A lone phenylalanine, set among aliphatic side chains, glutamates and lysines, distinguished the site on the target, the tRNA threonylcarbamoyladenosine biosynthesis protein TsaE from Flavobacteriales. The binder was a 112-residue nanobody, numbered sequentially along its chain. All structures and effects on binding were computed, not measured.

Target sequence: MVSHTFEIASQAELADLAPQIVVALKDSLVLFKGEMGAGKTTLIKSLCKALGVKDEVSSPTFSLVNEYQGAKGEQIFHFDWYRLEDESEAWDMGWEDYLDRGDYLFMEWPEKISTLIPPDFALIEIEVTSAESRIIRLSHHHE

Starting nanobody: EVQLVESGGGLVQAGGSLRLSCVASGIILLIATVAWYRQPPGNERDWVATISFNSINYADSVKGRFTVSRDNAKNTLYLQMNSLEPEDTATYYCWDEWGNIWGQGTLVTVSS

In silico complex, binder last:
Amino acid sequence: MVSHTFEIASQAELADLAPQIVVALKDSLVLFKGEMGAGKTTLIKSLCKALGVKDEVSSPTFSLVNEYQGAKGEQIFHFDWYRLEDESEAWDMGWEDYLDRGDYLFMEWPEKISTLIPPDFALIEIEVTSAESRIIRLSHHHE
Amino acid sequence: EVQLVESGGGLVQAGGSLRLSCVASGIILLIATVAWYRQPPGNERDWVATISFNSINYADSVKGRFTVSRDNAKNTLYLQMNSLEPEDTATYYCWDEWGNIWGQGTLVTVSS
Repeated sequence: MVSHTFEIASQAELADLAPQIVVALKDSLVLFKGEMGAGKTTLIKSLCKALGVKDEVSSPTFSLVNEYQGAKGEQIFHFDWYRLEDESEAWDMGWEDYLDRGDYLFMEWPEKISTLIPPDFALIEIEVTSAESRIIRLSHHHE
Repeated sequence: EVQLVESGGGLVQAGGSLRLSCVASGIILLIATVAWYRQPPGNERDWVATISFNSINYADSVKGRFTVSRDNAKNTLYLQMNSLEPEDTATYYCWDEWGNIWGQGTLVTVSS
């Protein structure tokens, strides 16, 4: 269930926080929930950095997923469903194959594929508390 | 298999209350965007309310009278309807917006 609550006063604190989140993750599928501008992508970049990713994160114009490799060879997939128009698009791209391959799947806007999400996942919720401060809550959901 | 099953409809006098349930299987309501809609007899479906994550929004016609809540442990969405009026008579549906999954509906009849 809920395992961790982190409070940060600014984005600068993410560098120290991200390794702690990585160690606390118990599932490869990690869903990110928060309003637009809450810092989901920024946190994902920090998590990737903590895993030793050297590549600059970018959003391909027509791809819904970016692939990265961690320092120990971890396969990391970053999904952003914001631009998804129909849930079938995720099915057609074979997103479930990434579940078999990925050490980490960081997923933004998971509600866009709600019928396809398997029952076991980590959930990271980002609550905006001021212009620069956030509360980050990590929970694990298993059926 | 994804299913949404509504229940709790019935006949009620104007001014009365009812609580509708929408039990979900195959989707996790905590992460979904789910709405209540209603279809008055012989009319189009009208939006009632939407819950997404921590945000709940209501149609003006029901604001202050209807309340949406979610029980994550039971994977169930509720619609508490108070101060019912004959104009609230309709079949009520829950709908997973992005999966485009509809329940079969539950009939609410409000008599004058």

Each mutant was built on the best design so far, termed the parent sequence. Residues are the binder's unless assigned to the target.

## Mutant 1

The p.Ile27Gln/Ala32Val/Thr33Trp mutations seemed to diminish predicted affinity. In CDR1, Ile27 had rested on target Thr115, while Ala32 and Thr33 had grazed target Glu111. The mutant could not be placed reliably; larger side chains may have crowded that glutamate.

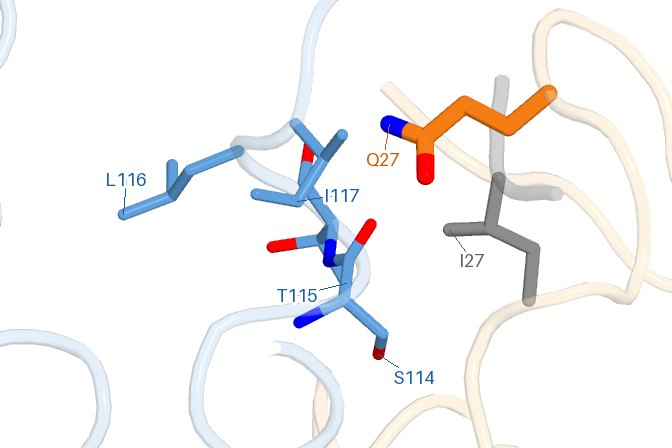
The p.Ile27Gln mutation, overlaid on the earlier pose near target Ser114 and Thr115, with the old side chain gray, the new one orange and target residues blue. Only one of the repeated predictions is pictured each time, with dashes for its possible hydrogen bonds; the text follows the consensus of the predictions, so the two can differ.

## Mutant 2

Should the binder carry p.Ile28Leu/Thr33His, its affinity was expected to fall. Ile28 had lain against target Phe121, and Thr33 beside target Glu111. No dependable complex emerged to show whether altered branching or the added ring was responsible.

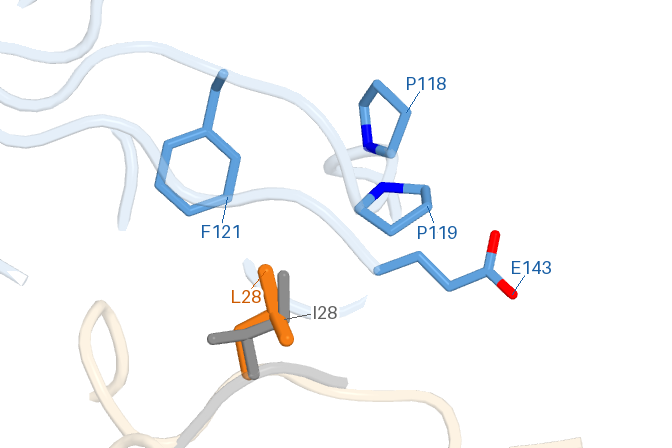
The p.Ile28Leu mutation near target Pro119 and Phe121.

## Mutant 3

Predicted binding after p.Phe53Leu/Asn54Tyr/Asp96Ser was worse than that of the parent sequence. Phe53 in CDR2 had covered target Lys33, Gly34 and Glu125, whereas Asn54 had no stable partner. Asp96 in CDR3 had hydrogen-bonded to target Ser114, close to target Glu87. The new pose was uncertain, but losing the ring or that bond may have outweighed any relief of charge repulsion.

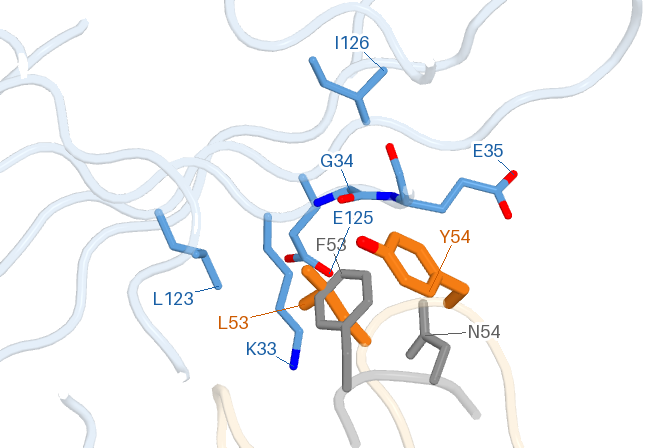
The p.Phe53Leu/Asn54Tyr mutations near target Lys33, Gly34 and Glu125.

## Mutant 4

The p.Ile28Tyr/Thr33Ser/Trp98Tyr mutant was predicted to be far better able to bind, and became the parent sequence. Tyr28 kept the contact with target Phe121 and reached target Pro119, packing against it and hydrogen-bonding to its backbone. Ser33 still grazed target Glu111, and Tyr98, like the tryptophan, lay on target Glu111 and Lys112. Ile31 exchanged target Ile117 for Pro110 and Leu123. A ring with a polar tip plausibly suited position 28, although no mutation was tested alone.

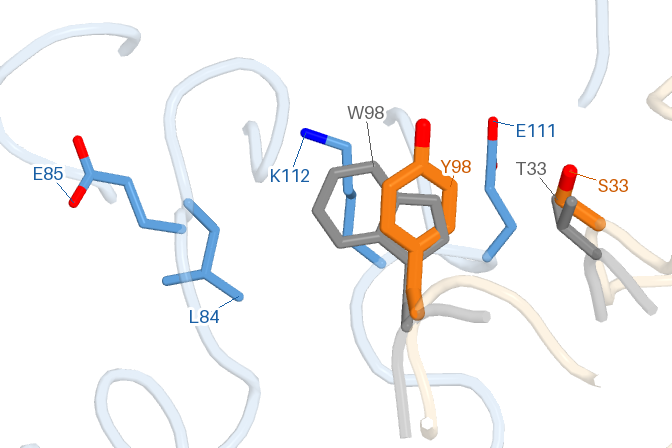
The p.Thr33Ser/Trp98Tyr mutations near target Glu111 and Lys112.

## Mutant 5

Once p.Gly26Gln/Ile27Thr/Leu30Tyr was introduced, the modelled interaction weakened sharply. Gly26 had made no lasting contact, but Ile27 and Leu30 had met target Thr115 and Leu123, respectively. Without a reliable pose, lost hydrophobic surface at 27 and excess bulk at 30 remained only possible causes.

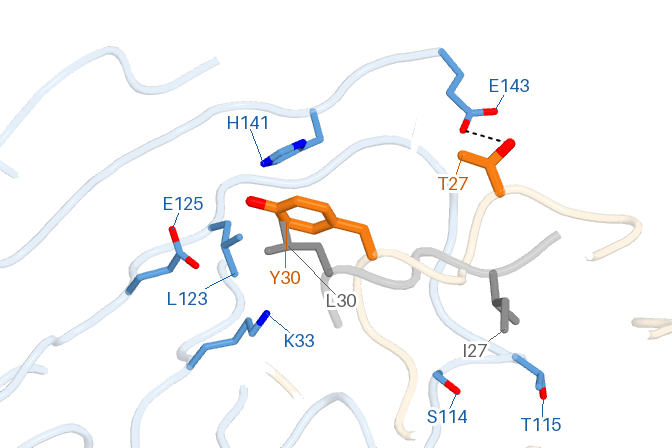
The p.Ile27Thr/Leu30Tyr mutations near target Thr115 and Leu123.

## Mutant 6

Computed affinity after p.Ile31Phe/Tyr98Trp/Gly99Lys was greatly reduced. Ile31 had nestled among target Leu31, Pro110, Phe121 and Leu123, a hydrophobic patch perhaps too tight for phenylalanine. Gly99 had skirted target Glu87, Ser114 and Thr115, where lysine may not have fitted. The complex was poorly defined, though Trp98 had been accommodated in the starting design.

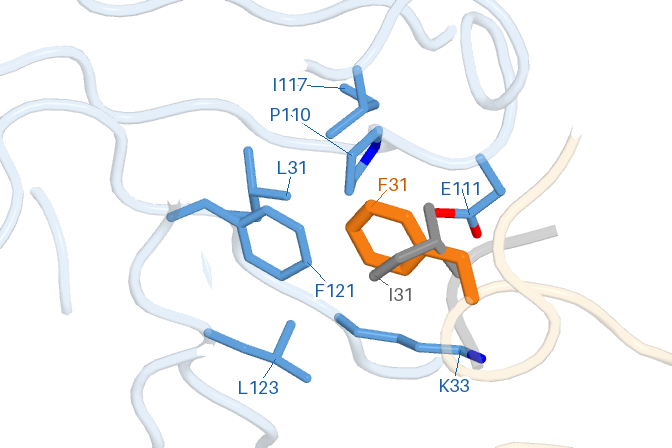
The p.Ile31Phe mutation among target Leu31, Pro110, Phe121 and Leu123.

## Mutant 7

The p.Tyr28Thr/Tyr98Trp pair appeared to lower predicted affinity. Thr28 retained target Phe121 but lost both the packing and the hydrogen bond at target Pro119. Trp98 kept the tyrosine's partners, Ile31 reverted to its starting contacts, and Phe53 gained target Pro110. The shorter reach at 28 offered a plausible explanation.

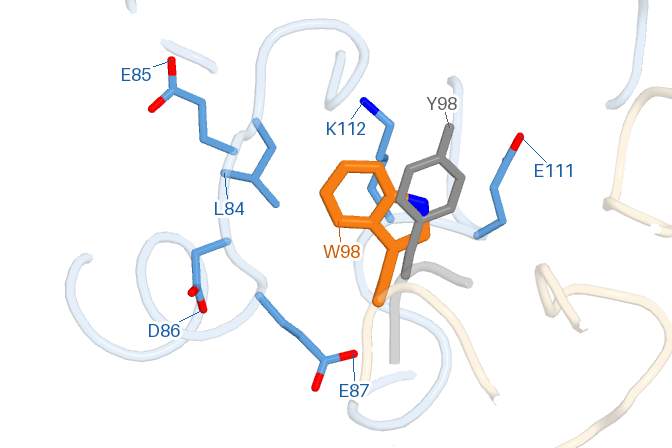
The p.Tyr98Trp mutation near target Glu111 and Lys112.

## Mutant 8

With p.Gly26Arg/Ser33Asp in the binder, affinity was expected to rise, and both mutations were carried forward. Unlike glycine, Arg26 brushed target Ser114, Thr115 and Ile117. Asp33 packed more closely than serine on target Glu111 despite their like charges, perhaps offset by nearby target Lys33. Ile31 gained contact with that lysine, and Tyr28 gained target Ile117 while losing its hydrogen bond to target Pro119.

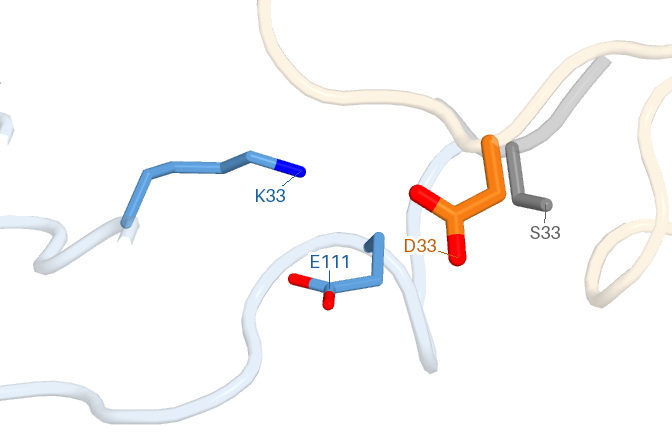
The p.Ser33Asp mutation near target Lys33 and Glu111.

## Mutant 9

Modelled binding after p.Leu30Ser/Ile31Leu/Asn54Gly was far worse than that of the parent sequence. Leu30 had leaned on target Leu123, and Asn54 had just reached target Glu127. Ile31 had occupied the hydrophobic patch, its backbone hydrogen-bonded to target Lys33. Leucine's different branching may have spoiled that fit, but no trustworthy pose showed it.

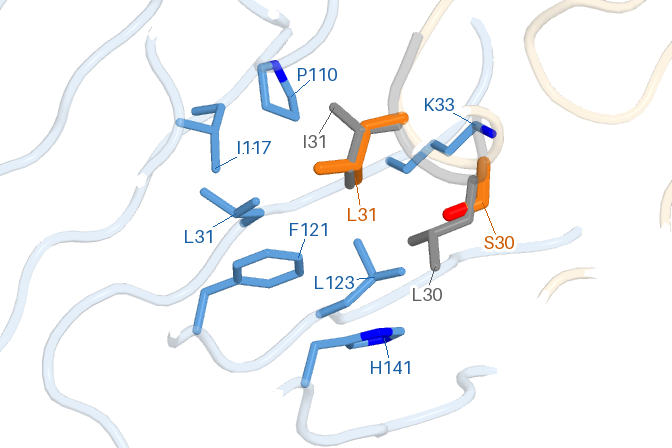
The p.Leu30Ser/Ile31Leu mutations near target Leu31, Phe121 and Leu123.

## Mutant 10

The p.Leu30Val/Asp33Gly mutant was computed to be less able to bind. Val30 kept target Leu123 and added target His141, whereas Gly33 scarcely reached target Glu111, on which aspartate had packed. Removing that side chain, and possibly loosening the loop, may have cost more than valine supplied.

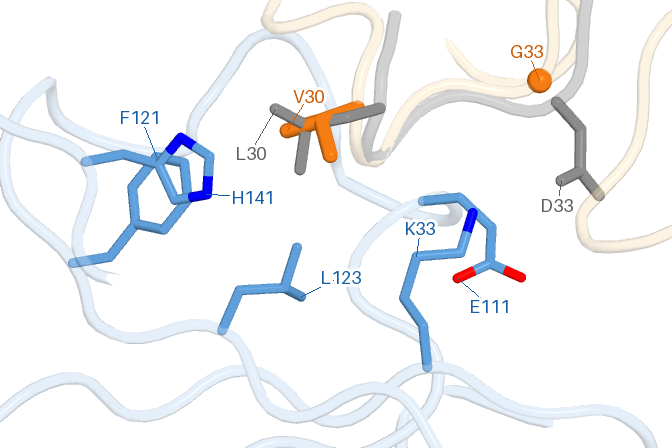
The p.Leu30Val/Asp33Gly mutations near target Glu111, Leu123 and His141.

## Mutant 11

Once p.Tyr28Ser/Leu30Gly/Ile31Leu was introduced, the predicted interaction weakened greatly. Tyr28 had spanned target Ile117, Phe121 and Glu143, hydrogen-bonding to the last, while Leu30 and Ile31 had shared target Leu123. Trimming two side chains and reshaping a third probably removed much of the nonpolar fit of CDR1; the resulting pose was unresolved.

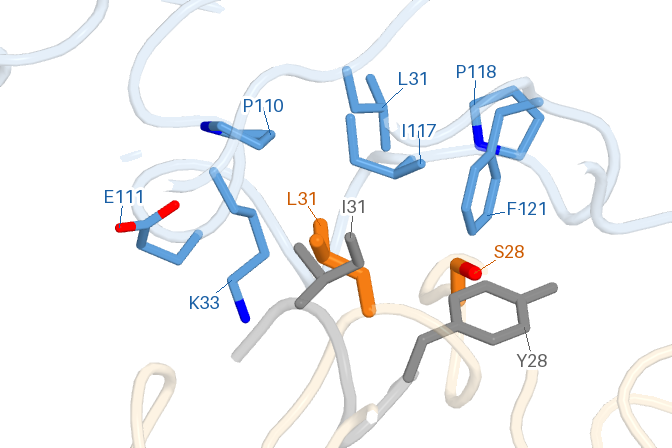
The p.Tyr28Ser/Ile31Leu mutations near target Leu31, Ile117 and Phe121.

## Mutant 12

Predicted affinity after p.Tyr28Thr/Ile31Leu/Tyr98Trp was much reduced. Tyr28 and Ile31 had both engaged target Phe121, and Tyr98 target Glu111 and Lys112; their replacements could not be positioned reliably. Mutant 7 had carried the same mutations at 28 and 98 with a smaller penalty and a defined pose. This implicated leucine at 31, although the parent sequences differed.

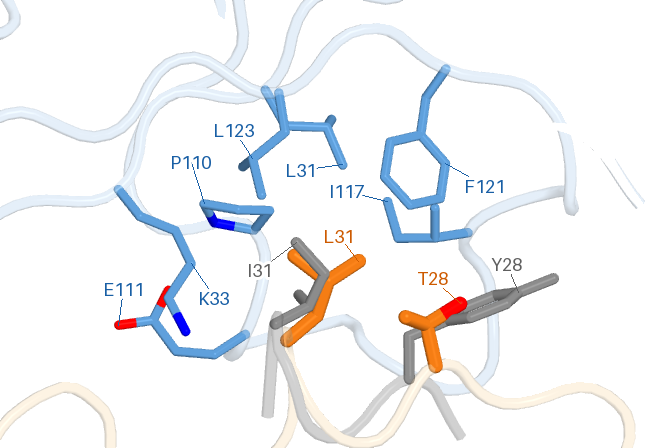
The p.Tyr28Thr/Ile31Leu mutations near target Pro110, Phe121 and Leu123.

## Mutant 13

The p.Arg26Gly/Asp33Ser/Gly99Lys mutations seemed to diminish computed affinity severely. Two undid mutant 8, removing the arginine near target Thr115 and the aspartate on target Glu111. The third again put lysine where glycine had approached target Ser114. As in mutant 6, no convincing complex formed, consistent with limited room at 99.

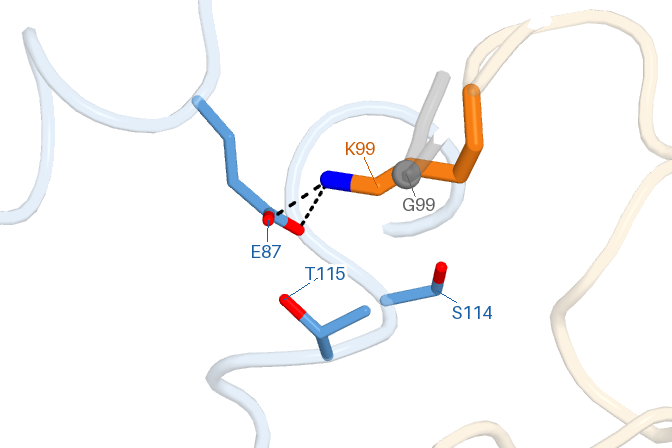
The p.Gly99Lys mutation near target Glu87, Ser114 and Thr115.

## Mutant 14

Should the binder carry p.Tyr28Arg/Asn54Asp/Gly99Phe, its affinity was expected to fall steeply. The mutations removed the ring from beside target Phe121, put a negative charge near target Glu127, and added bulk near target Ser114. Each could have hurt, and the ill-defined pose did not separate them.

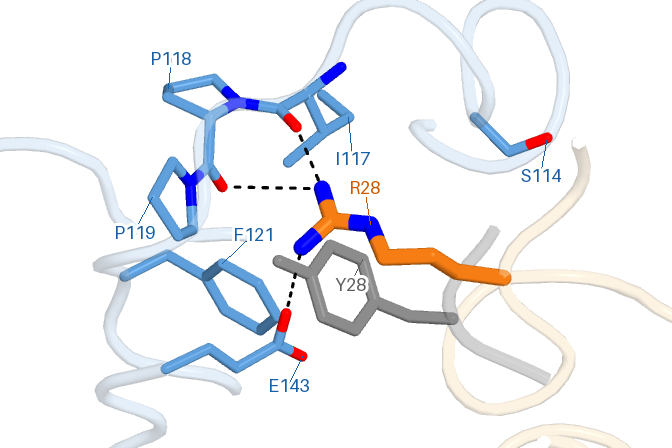
The p.Tyr28Arg mutation near target Ile117, Phe121 and Glu143.

## Mutant 15

Predicted binding after p.Leu30Ser/Val34Met/Asn57Glu was better than that of the parent sequence, which this mutant replaced. Leucine's packing on target Leu123 gave way to glancing contacts of Ser30 with target Lys33, Phe121 and Leu123. Positions 34 and 57 had no stable target partner before or after. Tyr28 gained target His141, and Ile31 stopped packing on target Lys33. These contacts did not readily explain the gain, but the tolerance of Ser30 further implicated p.Ile31Leu in mutant 9.

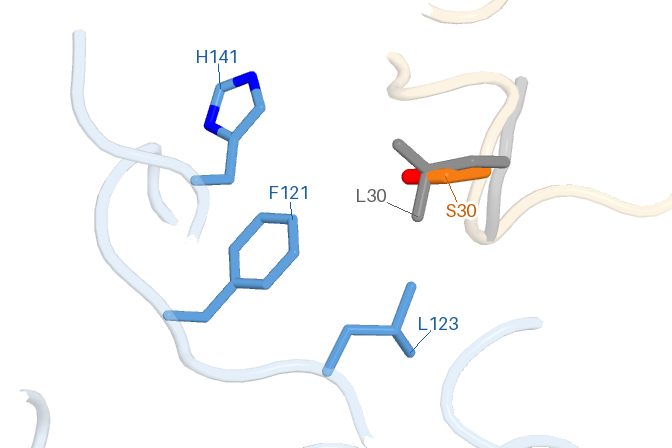
The p.Leu30Ser mutation near target Phe121, Leu123 and His141.

## Mutant 16

The p.Asn54Trp/Gly99Ala mutant was predicted to be far less able to bind. Whereas Asn54 had grazed target Glu127, Trp54 lay against target Gly34, Glu35 and Trp109. Ala99 kept glycine's light contacts with target Glu87, Ser114 and Thr115. The contacts left the loss unexplained, though strain in either loop was possible.

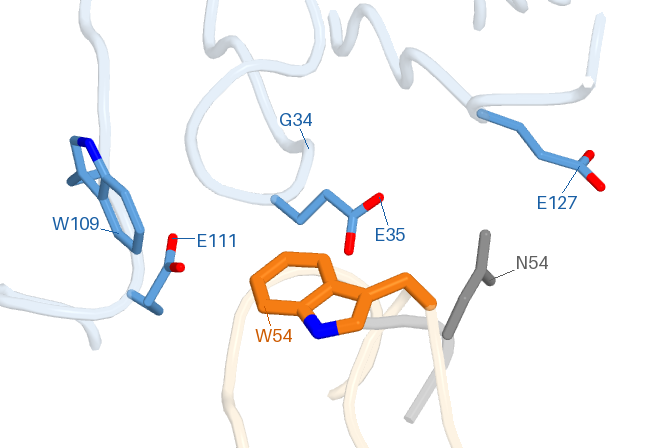
The p.Asn54Trp mutation near target Gly34, Glu35 and Trp109.

## Final design and site preferences

Mutant 15 was the best design, with predicted binding far better than at the start. It carried p.Gly26Arg/Ile28Tyr/Leu30Ser/Thr33Asp/Val34Met/Asn57Glu/Trp98Tyr, and its interface was modelled with confidence.

Final sequence: EVQLVESGGGLVQAGGSLRLSCVASRIYLSIADMAWYRQPPGNERDWVATISFNSIEYADSVKGRFTVSRDNAKNTLYLQMNSLEPEDTATYYCWDEYGNIWGQGTLVTVSS

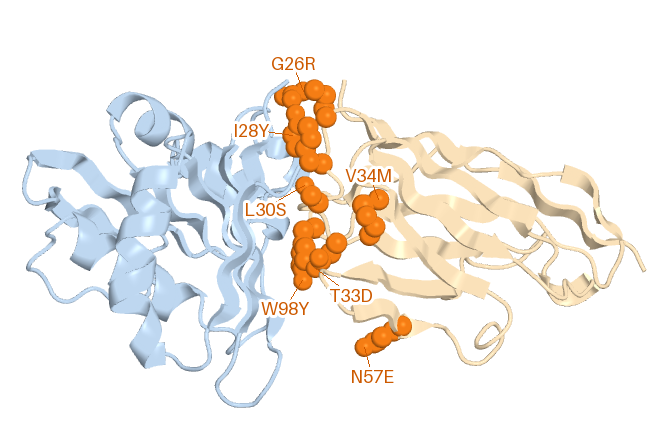
The final complex, with the target pale blue, the binder pale orange and side chains that differ from the start as orange spheres.

The predictions favored an interface built on CDR1 around target Phe121. Position 31 was best served by β-branched isoleucine, which also met target Leu31, Pro110 and Leu123. Position 28 suited tyrosine, long enough to reach target Ile117, Pro119, His141 and Glu143. At 33, aspartate formed a salt bridge with target Lys33 in the final model, plausibly compensating for its closeness to target Glu111.

Around this core, the favored design kept aromatic rings at 53, over target Lys33, Gly34, Glu125 and Ile126, and at 98, where tyrosine lay on target Glu111 and Lys112. Asp96 hydrogen-bonded to target Ser114, and the aliphatic Val2, Ile27 and Ile101 gathered on target Thr115. Position 30 did not need a hydrophobic side chain.

The predictions disfavored leucine or phenylalanine at 31, replacing Tyr28, rings or glycine at 33, polar residues at 27, and replacing Asn54 or Gly99. Because mutations always came in combination, each of these preferences remained an inference.